# Nanobody design against a streptococcal SH3b domain

The target was an SH3b domain-containing protein from Streptococcus.

Target sequence: MENHEAPFFPEDATFTVGDSPINVRRAPSLDSEIVAVYQPGEKVHYDSKGSNDGYRWISYVGDSGNRNYLAIGQTDEAGNRIDLWGQLS

Starting nanobody (both chains numbered sequentially): QVQLQESGGGLVQAGGSLRLSCAASGTTISDYYLGWYRQAPGKEREFVATIDIGGGTYYADSVKGRFTISRDNAKNTVYLQMNSLKPEDTAVYYCAVFEALPRREEYWGQGTQVTVSS

Every structure and outcome here is a prediction, and none rests on a binding measurement.

## The binder loops around target P21

The first mutant combined D52N, Y58N, F98L and P102T. In the binder's CDR2, D52 grazed target Q39 and Y58 lay against it. In CDR3, F98 touched target P21, while P102 nestled among target L30, Y55, A71 and W85. The mutant was a far poorer predicted binder than the starting design, which remained the template. It could not be placed reliably on the target. Losing two aromatic rings and a proline may have cost both packing and loop shape, but no single substitution could be blamed.

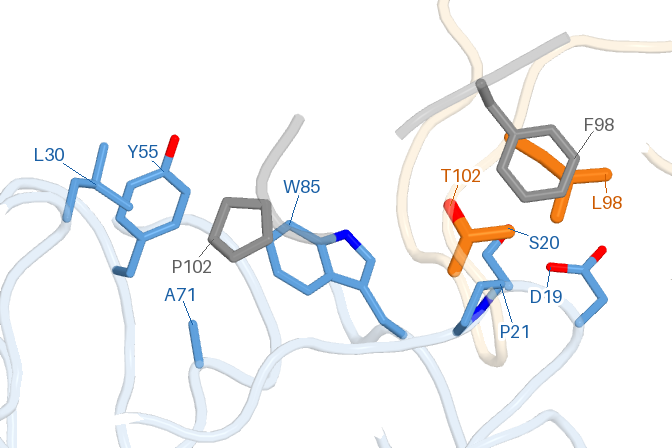
P102T and F98L overlaid on the template's pose near target P21, L30, Y55 and W85, with old side chains gray, new ones orange and target residues blue. Here and below, any dashes link polar atoms that lie close in one sampled model; the text goes by what most predictions agree on, which may be fewer bonds.

Y33A replaced the CDR1 tyrosine that rested against target P21. Computed binding fell steeply, and no dependable pose emerged. Aromatic rings pack well against proline, and a methyl group probably left that surface uncovered.

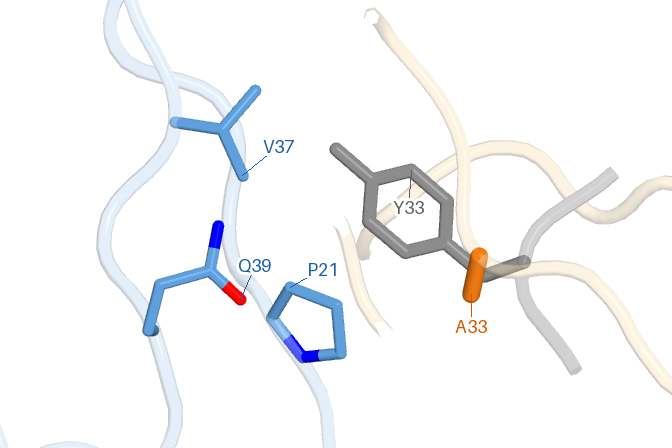
Y33A with target P21, V37 and Q39.

F98W enlarged the binder's other ring on target P21. This mutant ranked far lower, with its position on the target uncertain. Since tryptophan is also aromatic, the likely problem was the size or shape of its indole.

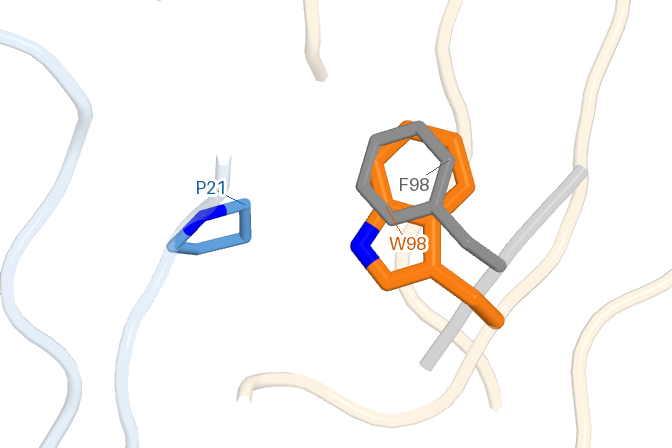
F98W beside target P21.

## CDR3 and CDR1 along target S20 to N23

L101T changed a binder leucine whose side chain met target S20, I22 and W85, and whose backbone hydrogen-bonded to the backbones of target P21 and N23. The result was a much poorer predicted binder with no trustworthy pose. Threonine could in principle make the same backbone bonds, so its short, polar side chain probably failed to cover the hydrophobic surface of target I22 and W85.

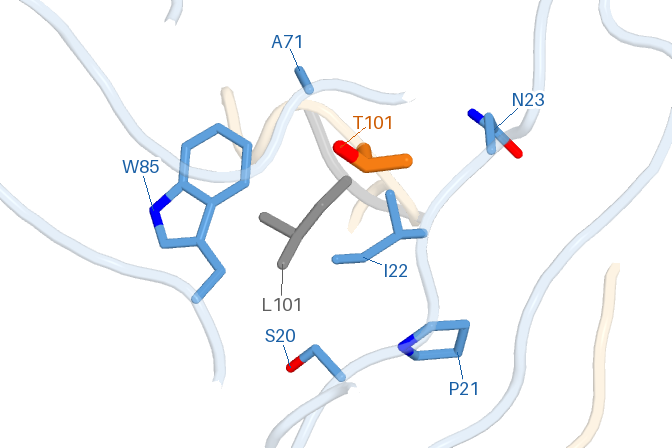
L101T with target S20, P21, I22, N23 and W85.

P102S altered only the neighboring binder proline, in its niche among target L30, Y55, A71 and W85. Computed binding went down sharply, and the complex was left unresolved. Proline supplies a nonpolar ring and restrains the backbone. Serine does neither, which may also help explain the earlier mutant carrying threonine here.

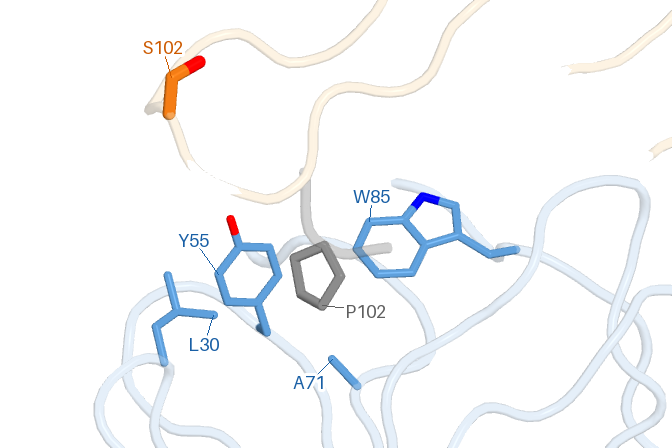
P102S overlaid on the template's pose, with target L30, Y55, A71 and W85.

Y33T put a small, branched residue in place of the CDR1 ring on target P21. It ranked far below the template and found no convincing placement. Together with the alanine result, this suggested that the position needed a broad, flat side chain.

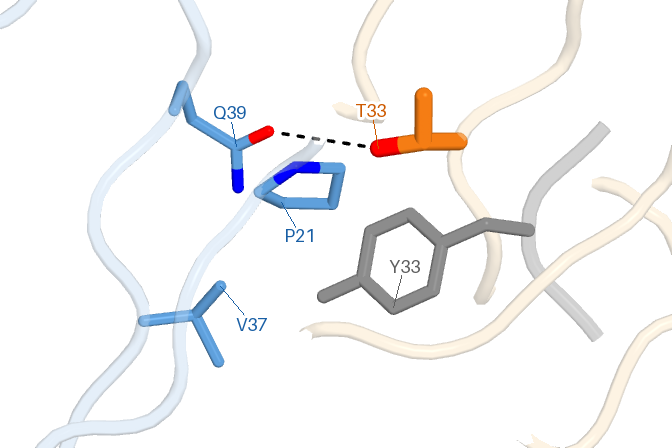
Y33T with target P21, V37 and Q39.

## The surface around target V37, Q39 and P40

The next mutant carried Y33F, I53R, Y58W and E105L. Binder Y33 touched target P21 and binder Y58 touched target Q39, whereas I53 in CDR2 and E105 in CDR3 had no persistent target partner. It was a better predicted binder and became the template, with all four substitutions kept.

Binder F33 retained target P21 and also reached target V37, a nonpolar pair that plausibly suited a ring without a hydroxyl. Binder W58 stayed against target Q39, and the new R53 and L105 still made no lasting contact. The added packing offered one explanation, although the gain belonged to the set as a whole.

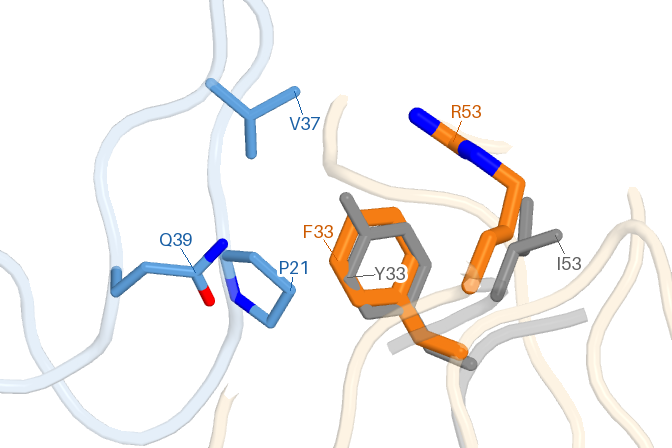
Y33F and I53R, with target P21, V37 and Q39.

T50D and L101F followed together. In the template, T50 of CDR2 only brushed target Q39 and P40, while binder L101 lay against target S20, I22 and W85. Computed binding rose greatly, and both substitutions were carried forward.

Binder D50 now hydrogen-bonded to target Q39, whose amide is a natural donor for a carboxylate. Binder F101 kept the leucine's packing partners and backbone pairing, and added a further backbone hydrogen bond with target N23. Elsewhere, binder W58 gained a hydrogen bond to the backbone of target P40. Better polar pairing and fuller hydrophobic coverage may both have helped, but their shares could not be separated.

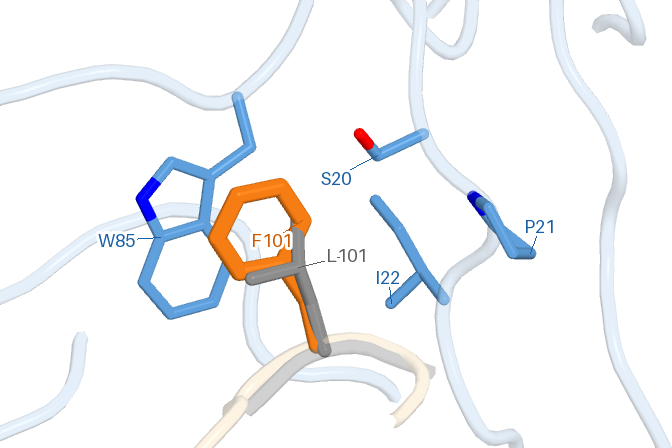
L101F with target S20, P21, I22 and W85.

## The CDR3 flank and the rings on target P21

R104Y replaced a CDR3 arginine that had no regular contact with the target. The mutant ranked far lower and could not be docked with confidence. The contacts did not explain this, though the arginine may have supported the loop's shape or supplied useful charge near an acidic target.

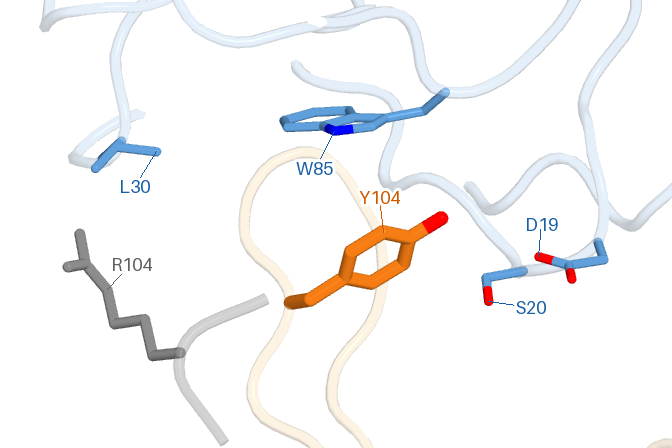
R104Y overlaid on the template's pose, with target D19, S20, L30 and W85.

F33W was paired with R103N. Binder F33 covered target P21 and V37, and R103 in CDR3 hydrogen-bonded to target S20. This was a much poorer predicted binder, so neither substitution was kept. Binder W33 touched target V37 and Q39 but no longer P21, while N103 lost the S20 bond and merely skimmed target R25. The indole may have been too large to sit on the proline and the asparagine too short to reach the serine. Either loss could have accounted for the drop.

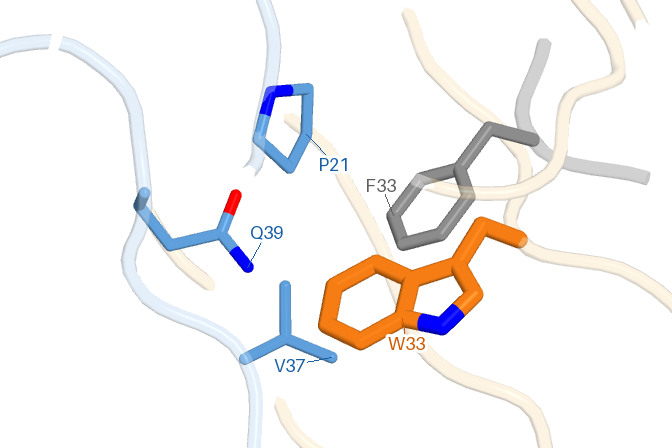
F33W with target P21, V37 and Q39.

F98S removed the CDR3 ring from target P21. Computed binding went far down, and the pose became unreliable. With both a much smaller and a larger residue faring badly as single substitutions, phenylalanine appeared to be a close fit, perhaps bracing CDR3 as well.

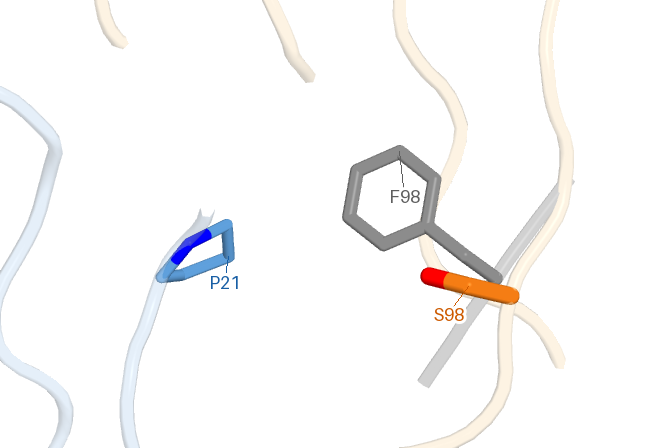
F98S overlaid on the template's pose, beside target P21.

## The patches at target Q39 and W85

Another mutant combined F33H, D50Y, W58Y and F101R. Binder F33 had met target P21 and V37, and binder D50 had bonded to target Q39. Binder W58 had spanned target Q39, P40 and E42, and binder F101 had covered target S20, I22 and W85. It ranked far beneath the template, without a credible pose. Placing a charge on a hydrophobic patch and removing the carboxylate were both plausible causes, though neither was isolated.

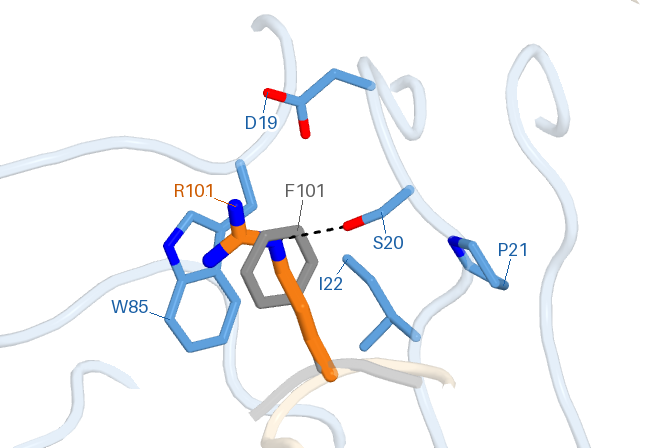
F101R with target D19, S20, P21, I22 and W85.

D50K and F98R introduced positive charges where the binder had bonded to target Q39 and rested on target P21. The pair made a far poorer predicted binder whose placement was uncertain. Lysine cannot accept a hydrogen bond as aspartate does, and arginine probably matched the proline poorly. Simply adding positive charge did not appear to suit this acidic target.

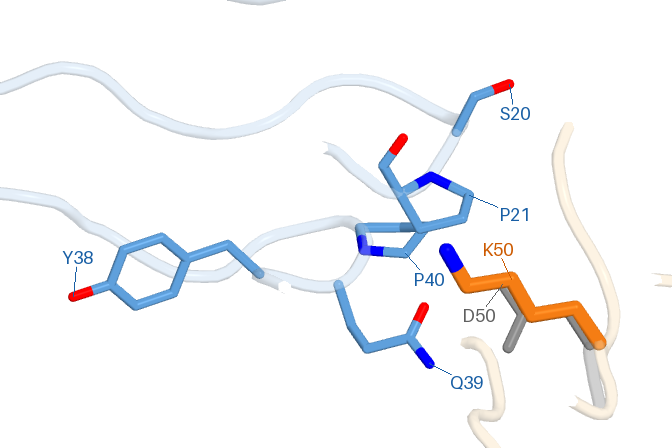
D50K overlaid on the template's pose, with target S20, P21, Y38, Q39 and P40.

F33Y, E99D, F101L and R103P came as a group. Binder F33 had touched target P21 and V37, and binder F101 had touched target S20, I22 and W85. Binder R103 had bonded to target S20, while binder E99 had no consistent partner. Computed binding dropped heavily, leaving no well-defined complex. Y33 and L101 had both supported a pose in the starting design, so suspicion fell more on the other two substitutions. Proline in particular would remove the arginine's bond and might distort CDR3.

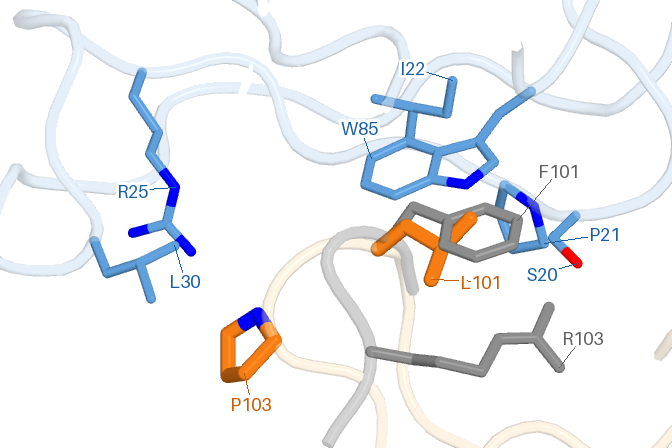
F101L and R103P, with target S20, I22, R25 and W85.

W58R exchanged the CDR2 indole that lay across target Q39, P40 and E42 and hydrogen-bonded to the P40 backbone. The mutant ranked much lower, and its binding mode was unclear. Arginine might have paired with target E42, but its flexible chain probably could not replace a rigid aromatic face.

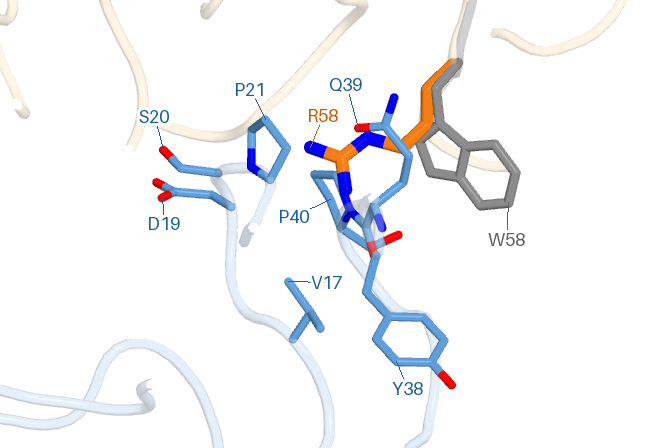
W58R overlaid on the template's pose, with target D19, Y38, Q39 and P40.

F101W enlarged the binder ring lying against target S20, I22 and W85. Computed binding went up, and this mutant became the template. Binder W101 kept those partners and the backbone pairing with target P21 and N23, although the additional N23 bond disappeared. In the binder's framework, R45 gained a salt bridge with target D19. The indole probably covered the hydrophobic patch more fully and may have shifted the pose enough to permit that bridge.

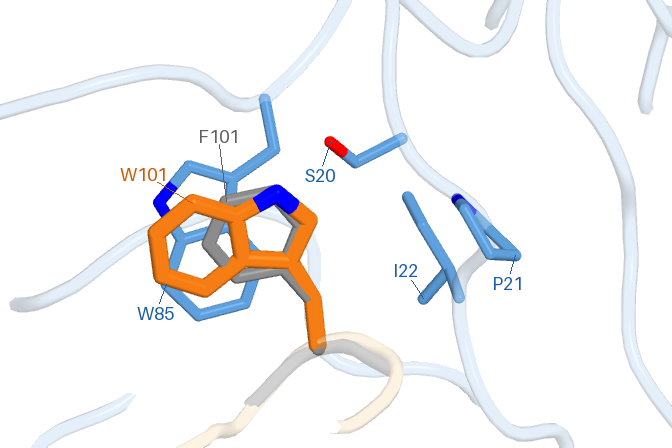
F101W with target S20, P21, I22 and W85.

## The whole interface

The F101W mutant was the best design overall and a far better predicted binder than the start, with a confidently modelled interface. It carried Y33F, T50D, I53R, Y58W, L101W and E105L.

Final nanobody: QVQLQESGGGLVQAGGSLRLSCAASGTTISDYFLGWYRQAPGKEREFVADIDRGGGTWYADSVKGRFTISRDNAKNTVYLQMNSLKPEDTAVYYCAVFEAWPRRLEYWGQGTQVTVSS

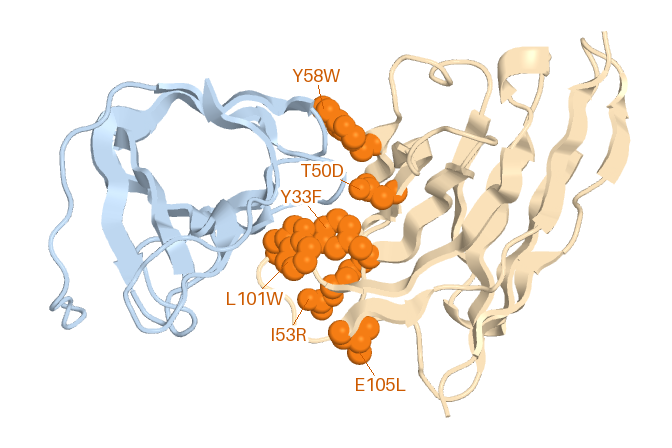
The final complex, with the target pale blue, the binder pale orange and the side chains that differ from the start as orange spheres.

The predictions favored a binder built around target D19 to N23. Binder F33 and F98 covered target P21, helped by A100. Position 101 paired its backbone with the target and favored a large hydrophobic side chain, with tryptophan ranking highest. Binder P102 filled the adjoining niche at target L30, Y55, A71 and W85.

Around target Q39 and P40, the favored arrangement was a hydrogen-bond acceptor at binder position 50 and an indole at 58, though both arrived alongside other substitutions. Binder R103 and framework Y37 bonded to target S20. Binder Y37, R45 and F47 surrounded target D19, but their importance went untested, as did the individual value of binder R53 and L105.

The predictions argued against small residues at binder position 33, serine or tryptophan at 98, threonine at 101, serine at 102 and arginine at 58. They also favored keeping binder R104, which mattered despite lacking a persistent target contact.